Student: The target is a DUF4265 domain-containing protein from Actinomycetes.

Target sequence: MTNPEGSYVKVHFRLEIEDDWPPASVESLWAVDHGDGTARLDNIPWFVRGIACGDIVTTEPDEEGVRWAGEVVRRSENCTIRLIVFRDGGSGAARQSVINAFHELGVCGEGIERFGMVALDVPPTADLTKVQRLLNHGVAKEWWDMEEGCVTAQWRAVSAG

Starting minibinder: GIYLDRDKFNEGHTFAEVVLILADVFKKKEDKKVLRLVEYFAKKNNASREEQASVLRELGFGHLIKYLN

Co-folded model of the target and the binder:
Amino acid sequence: MTNPEGSYVKVHFRLEIEDDWPPASVESLWAVDHGDGTARLDNIPWFVRGIACGDIVTTEPDEEGVRWAGEVVRRSENCTIRLIVFRDGGSGAARQSVINAFHELGVCGEGIERFGMVALDVPPTADLTKVQRLLNHGVAKEWWDMEEGCVTAQWRAVSAG
Amino acid sequence: GIYLDRDKFNEGHTFAEVVLILADVFKKKEDKKVLRLVEYFAKKNNASREEQASVLRELGFGHLIKYLN
Repeated sequence: MTNPEGSYVKVHFRLEIEDDWPPASVESLWAVDHGDGTARLDNIPWFVRGIACGDIVTTEPDEEGVRWAGEVVRRSENCTIRLIVFRDGGSGAARQSVINAFHELGVCGEGIERFGMVALDVPPTADLTKVQRLLNHGVAKEWWDMEEGCVTAQWRAVSAG
Repeated sequence: GIYLDRDKFNEGHTFAEVVLILADVFKKKEDKKVLRLVEYFAKKNNASREEQASVLRELGFGHLIKYLN
């Protein structure tokens, strides 16, 4: 599968391990290979921290041809937010309802059935005040737990004010 | 370590793997939140009390086993 920018490839991220214990060590994401040692991420990162959909990263193939992500060379300025959805028994319908609500605010979302999660991709053009208000409301109502996988200075300024 | 494959994410992970990954990613460090996570996914996966106890021990929260149903 290709697009005008390049071919789709899988890029692998090593997850940070803070002792011999986390159970997950690698996450793969789809990206558009630019053919110059960089690729643009085309998935919402589900678990890796510090990156967002649309970021351009360096790639480094290992001896087996597996592409590993290196440094971020250009940031999309999107934020990555993750939710564990508890409301309404954590059903697929509940997660879709959450996705739809954030979509009304200009946020793209993706459900992850096995993990009871929703991943959100928040573009810089979204109303960050309204996005944070809804997120915080859901945390207070115990509708979901929230994790900020990758946030921008603009996002943090809204949180502080 | 556990490999999180984009194409197979909704299958191939056990109750224990799901809870352990989520506890790590969401930085679950408070007793109440850890217990809630374990009980929530145990219900969704029909995990036994012993499976729940095992996960709590691996997370370092063995003291919570007495609160399991």

All structures and binding effects here are model predictions, so experiments might show something different.

The first trial is L4E/D7L. How does it fare?

Tutor: It is far less likely to bind, by the model, so the starting design remains the incumbent. The binder's strand residue L4 pairs its backbone with target V26 and S28 and rests against E27 and F47, while loop residue D7 forms a salt bridge with target K10. The variant cannot be placed reliably on the target. Charging a hydrophobic contact and removing a salt bridge could both hurt, but their effects can't be separated.

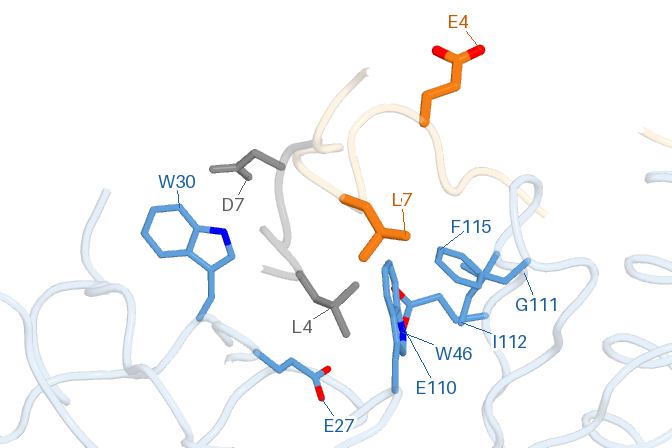
L4E/D7L laid onto the earlier design's pose, with old side chains gray, new ones orange and target residues, including E27, W30 and W46, blue. Each close-up shows one of several predicted models, with close polar atoms joined by dashes; the text goes by what most predictions agree on, which may be fewer bonds.

Student: What does K28I do, in the loop after the first helix?

Tutor: It outperforms the start in silico and becomes the incumbent. The lysine's salt bridge with target D145 goes, and isoleucine only grazes I84 and D145. Elsewhere, binder K44 gains a salt bridge with target E113, while binder F9 loses some packing. These contacts don't clearly explain the gain.

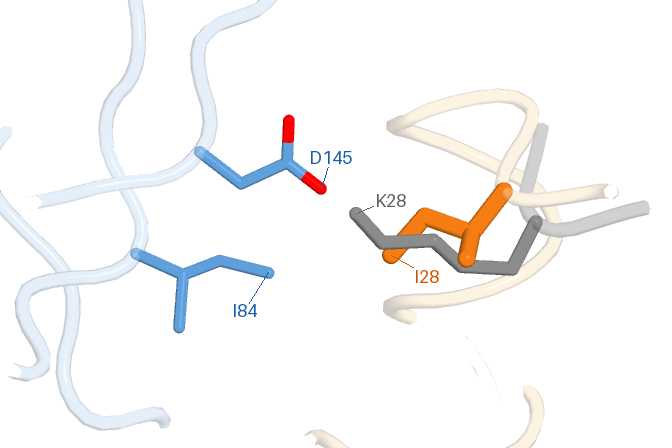
K28I beside target I84 and D145.

Student: And E58K, in the third helix?

Tutor: The model rates it about level, so E58 stays. Both side chains lie against target W21, which suggests that this contact is indifferent to the sign of the charge.

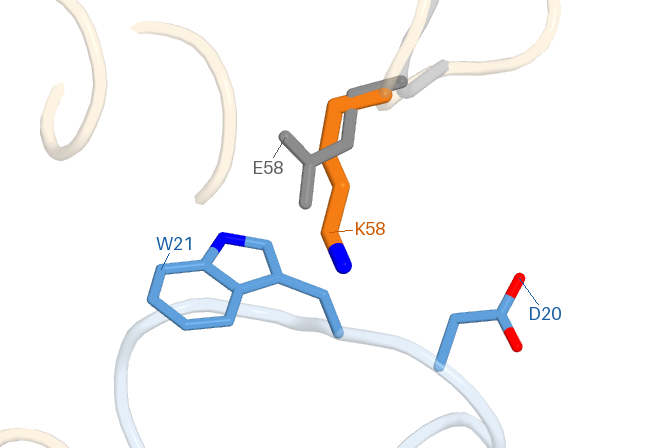
E58K with target D20 and W21.

Student: How about I2V/K27R?

Tutor: The pair ties in silico and is not kept. Valine preserves the strand's backbone hydrogen bonding to target V26. In the loop, arginine adds a salt bridge with target E18 and leans on R49, but like lysine it puts a positive charge beside that positive residue.

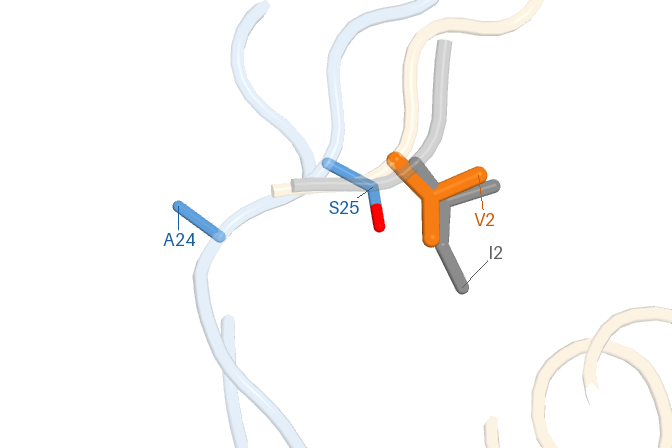
I2V near target A24 and S25.

Student: What comes of K27D/Y40L?

Tutor: Predicted binding hardly moves, and the incumbent stands. Aspartate removes the like charge near target R49 but finds no lasting partner. In the second helix, leucine still touches target F86 but gives up the tyrosine's packing and hydrogen bond with G90. The swaps may each be neutral, or they may cancel.

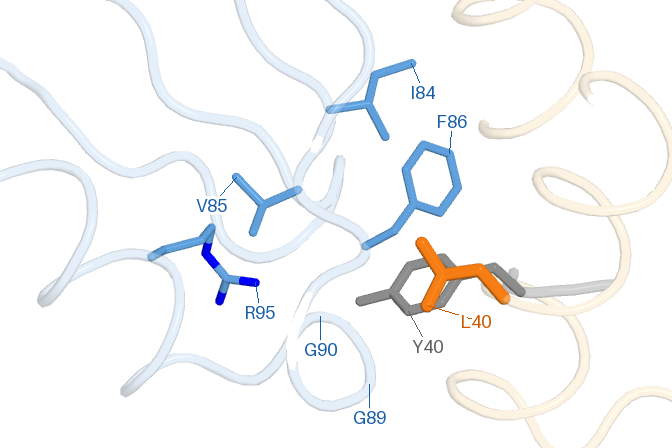
Y40L with target F86, G89 and G90.

Student: What happens with L4W, in the strand?

Tutor: It performs much like the incumbent in silico, so leucine stays. Tryptophan holds the backbone pairing and the contacts with target E27 and F47, and also reaches F115. However, neighbouring binder Y3 loses its hold on target H12, which may offset the added contact.

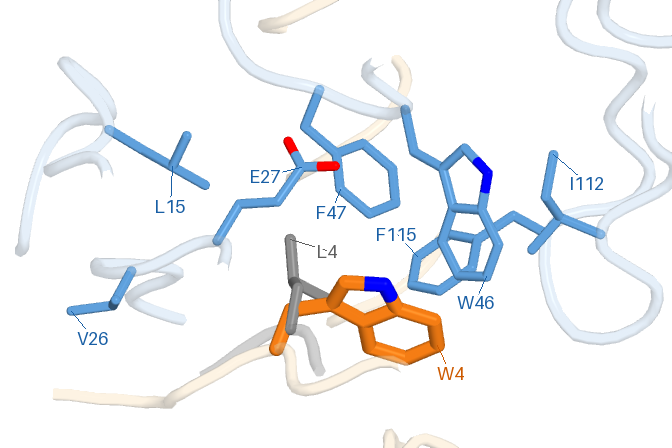
L4W among target E27, F47 and F115.

Student: And K33D, in the second helix?

Tutor: By the model, this variant is far less likely to bind, and it is dropped. In the incumbent, K33 forms a salt bridge with target D145, whereas aspartate makes no stable contact. Binder R6 also loses its hydrogen bond to target N43. The likely problem is an acid facing an acid where opposite charges once paired.

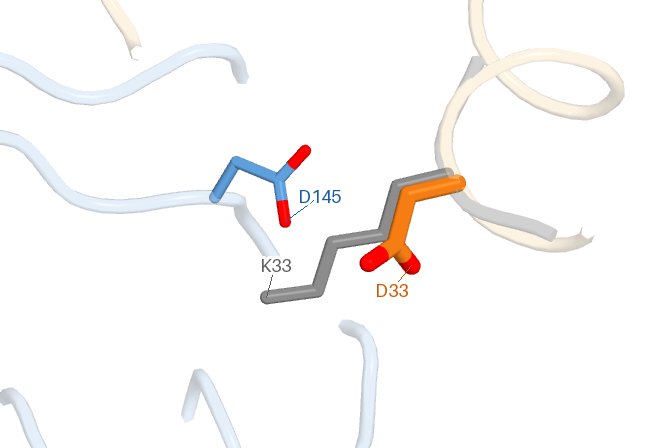
K33D and target D145.

Student: How does V18M do, in the first helix?

Tutor: It underperforms in silico, so valine is retained. Both residues sit against target R114 and F115, leaving no obvious cause in the contacts. Perhaps compact valine fits this space better than long, flexible methionine.

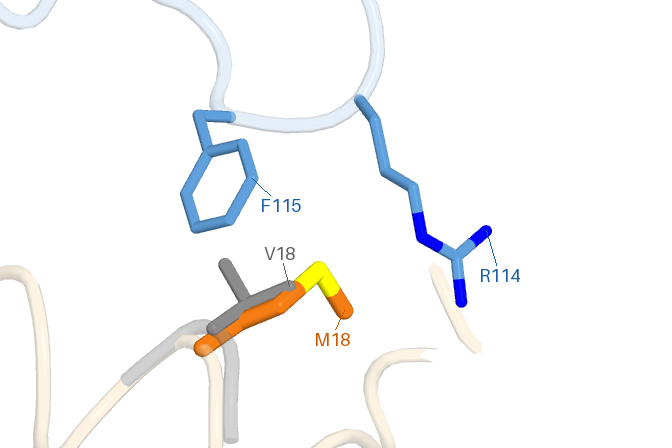
V18M beside target R114 and F115.

Student: What about F9L, in the loop after the strand?

Tutor: This one is more likely to bind, by the model, and joins K28I in the incumbent. Phenylalanine touches target W46, I112 and E113, while leucine keeps W46 and I112 and trades E113 for F47. The smaller side chain may settle more comfortably into this hydrophobic patch. Binder Y3 also gains a hydrogen bond to target S28, although binder R6 loses its salt bridge with target E27.

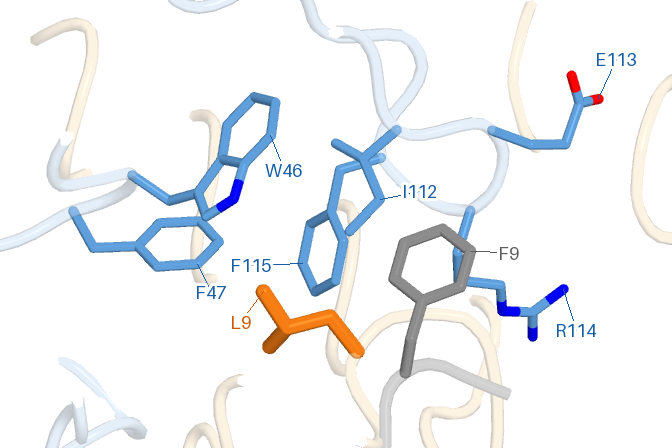
F9L among target W46, F47 and I112.

Student: What is the result of D24Q/F41H, with a swap in each of the first two helices?

Tutor: It is a draw in silico, and neither is carried forward. Glutamine keeps contact with target P22 and adds W21, but the backbone hydrogen bond to R49 goes. Histidine stays against target F115 while losing the phenylalanine's contact with G116. A smaller, more polar ring seems tolerable, at least in this pairing.

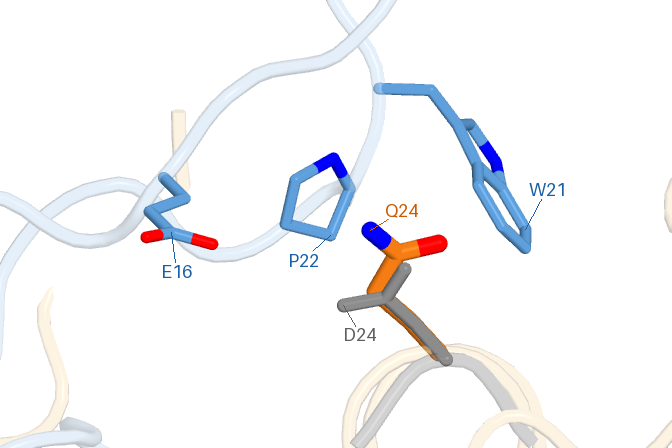
D24Q with target E16, W21 and P22.

Student: And K27R/Y40F?

Tutor: The pair outperforms the incumbent in silico, and both swaps are kept. Arginine lies against target R49 despite the like charge, as the flat ends of arginines can. Phenylalanine loses the tyrosine's hydrogen bond to target G90 but covers G89 as well as F86 and G90. Exposed glycine backbone may suit a flat ring. Binder R36 also gains a salt bridge with target E142, and binder F41 reaches target I84. Neither swap appears alone, so the credit belongs to the pair.

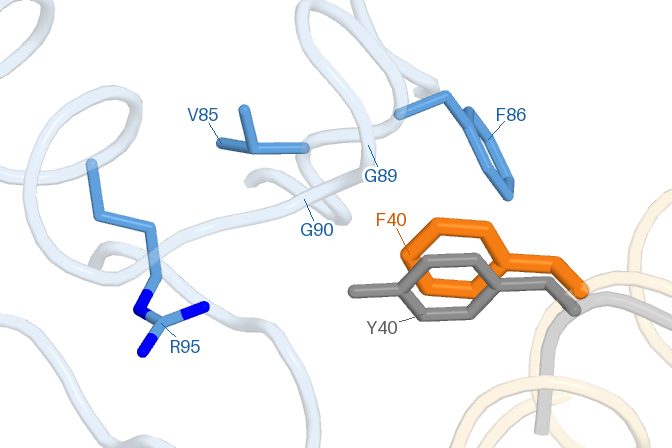
Y40F near target F86, G89 and G90.

Student: What does D24Q do by itself?

Tutor: It leaves predicted binding about where it was, so aspartate stays. Glutamine retains the backbone hydrogen bond to target R49 and adds a bond to the backbone of E16, but the aspartate's packing with W21 and P22 disappears. That looks like an even trade.

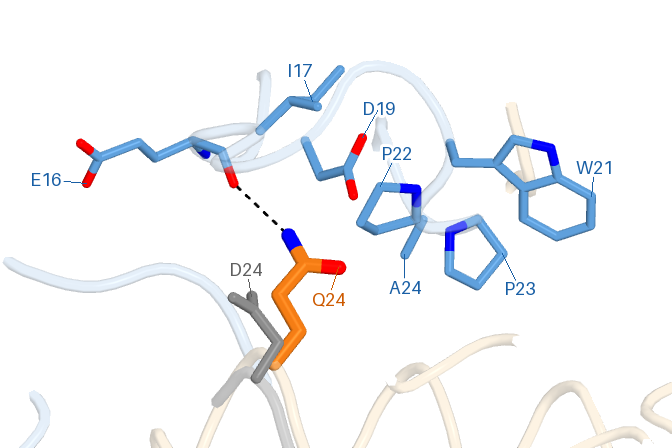
D24Q alongside target E16, W21, P22 and A24.

Student: How does Y3R/L20A turn out?

Tutor: The model makes it less likely to bind, and it is set aside. Binder Y3 hydrogen-bonds to target H12 and S28 and lies across them and V26. Arginine keeps only the V26 contact, and binder I2 loses its backbone pairing with that residue. In the first helix, alanine still touches target W21 and adds P22. The strand losses look the likelier cause, though the trial doesn't isolate them.

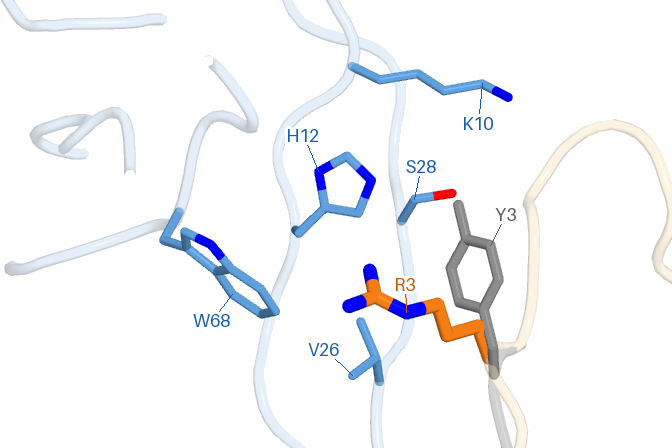
Y3R with target H12, V26 and S28.

Student: What about D24H?

Tutor: There is no real change in silico, and the incumbent holds. Like glutamine, histidine exchanges packing on target W21 and P22 for a hydrogen bond to the E16 backbone. The bond to target R49 survives, presumably because it comes from the binder's backbone.

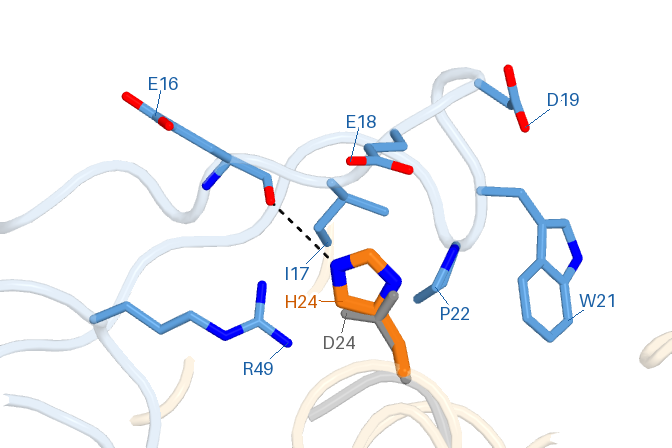
D24H near target E16, W21, P22 and R49.

Student: And N45E, in the second helix?

Tutor: It is about as likely to bind, by the model, and is not adopted. A hydrogen bond with target R114 becomes a salt bridge, while binder I2 loses contacts with target P23, A24 and S25. Charged groups pay a price for shedding water, which may be why the new pair brings no net benefit.

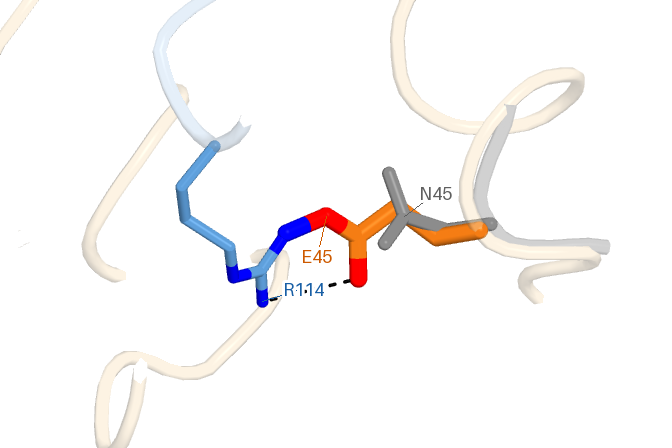
N45E and target R114.

Student: How does F15E/F41Y compare?

Tutor: It underperforms by a wide margin in silico and is discarded. Position 15, in the first helix, only brushes target R114 with either residue, though a charge there might disturb the binder's own fold. At 41, tyrosine stays against target F115 and hydrogen-bonds to its backbone, but loses I84 and G116. Binder R6 also loses its backbone bond to target S28. Either swap could be responsible.

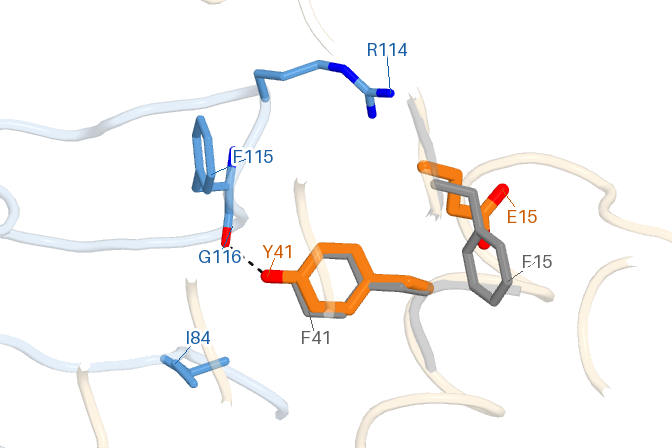
F15E/F41Y with target I84, R114, F115 and G116.

Student: What happens with I21Y/F41L?

Tutor: Binding becomes much less likely, by the model, so the incumbent stays. From the first helix, I21 nestles against target A24, F47 and F115, whereas tyrosine merely skims A24. Leucine at 41 keeps target F115 but loses I84 and G116. Both swaps thin the hydrophobic contact, which plausibly explains the drop without singling out either.

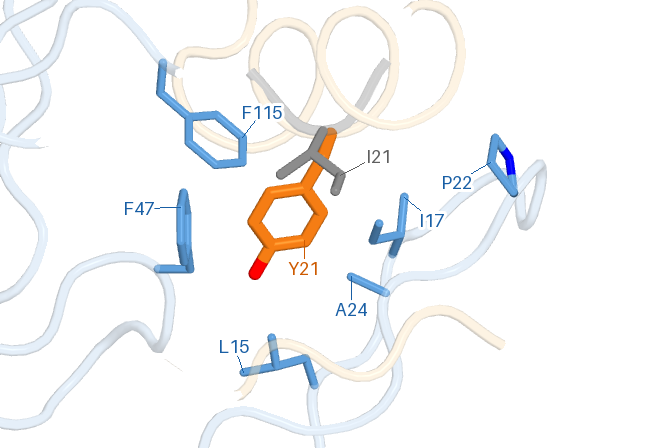
I21Y among target A24, F47 and F115.

Student: And L4F?

Tutor: It underperforms in silico, and leucine remains. Phenylalanine preserves the strand pairing and adds target L15 and F115, but loses A24, while binder I2 loses backbone bonds to target P23 and S25. The cause is unclear, since the larger tryptophan is tolerated in an earlier incumbent and the same I2 losses occur in neutral trials.

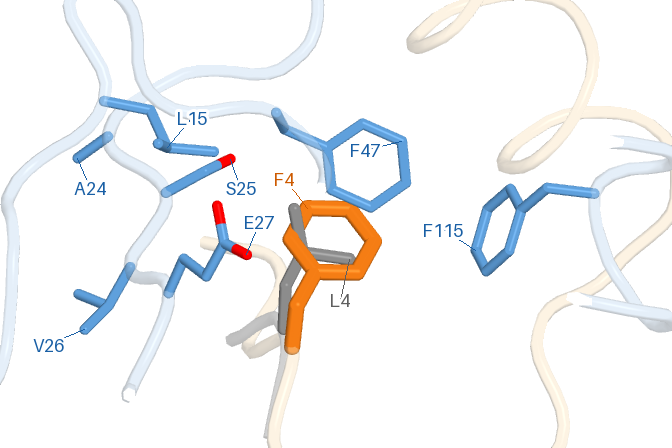
L4F with target L15, A24, F47 and F115.

Student: Which design is best overall?

Tutor: The one carrying F9L/K27R/K28I/Y40F, which by the model is far more likely to bind than the start and has a confidently predicted interface.

Its sequence: GIYLDRDKLNEGHTFAEVVLILADVFRIKEDKKVLRLVEFFAKKNNASREEQASVLRELGFGHLIKYLN

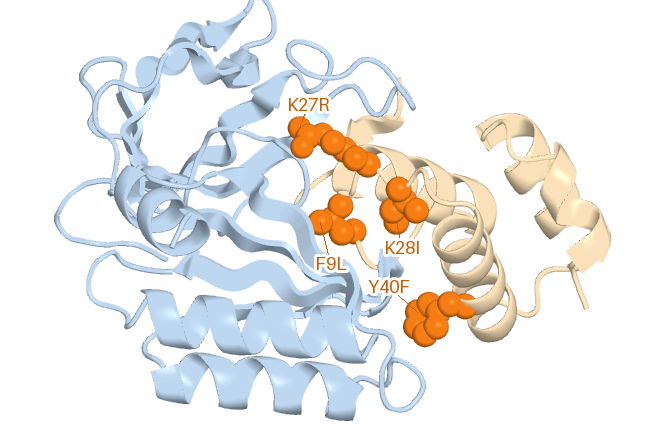
The whole final complex, with the target pale blue, the binder pale orange and side chains that differ from the start as orange spheres.

Student: So what does this target want from a binder?

Tutor: The predictions favor a strand at binder positions 2 to 4 that pairs with the target's backbone around V26 and S28, with tyrosine at 3 and leucine at 4. They also favor moderately sized aliphatic side chains, as in binder L9, V18, I21 and L22, over the hydrophobic surface formed by target W46, F47, I84, I112 and F115. Aromatic rings extend that cover, with binder F26 and F41 meeting target I84, and binder F40 lying on target F86 and the nearby glycines.

Around these sit complementary charges: binder D5 and D7 face target K10, binder R6 faces target E110, and binder R36 faces target E142 and D145. Binder positions 24, 45 and 58 accept the polar alternatives tried.

The predictions argue against aspartate at 33, methionine at 18 and phenylalanine at 4, and against combinations that strip contacts from binder Y3, L4, I21 or F41. An added salt bridge or hydrogen bond is not enough to ensure better predicted binding.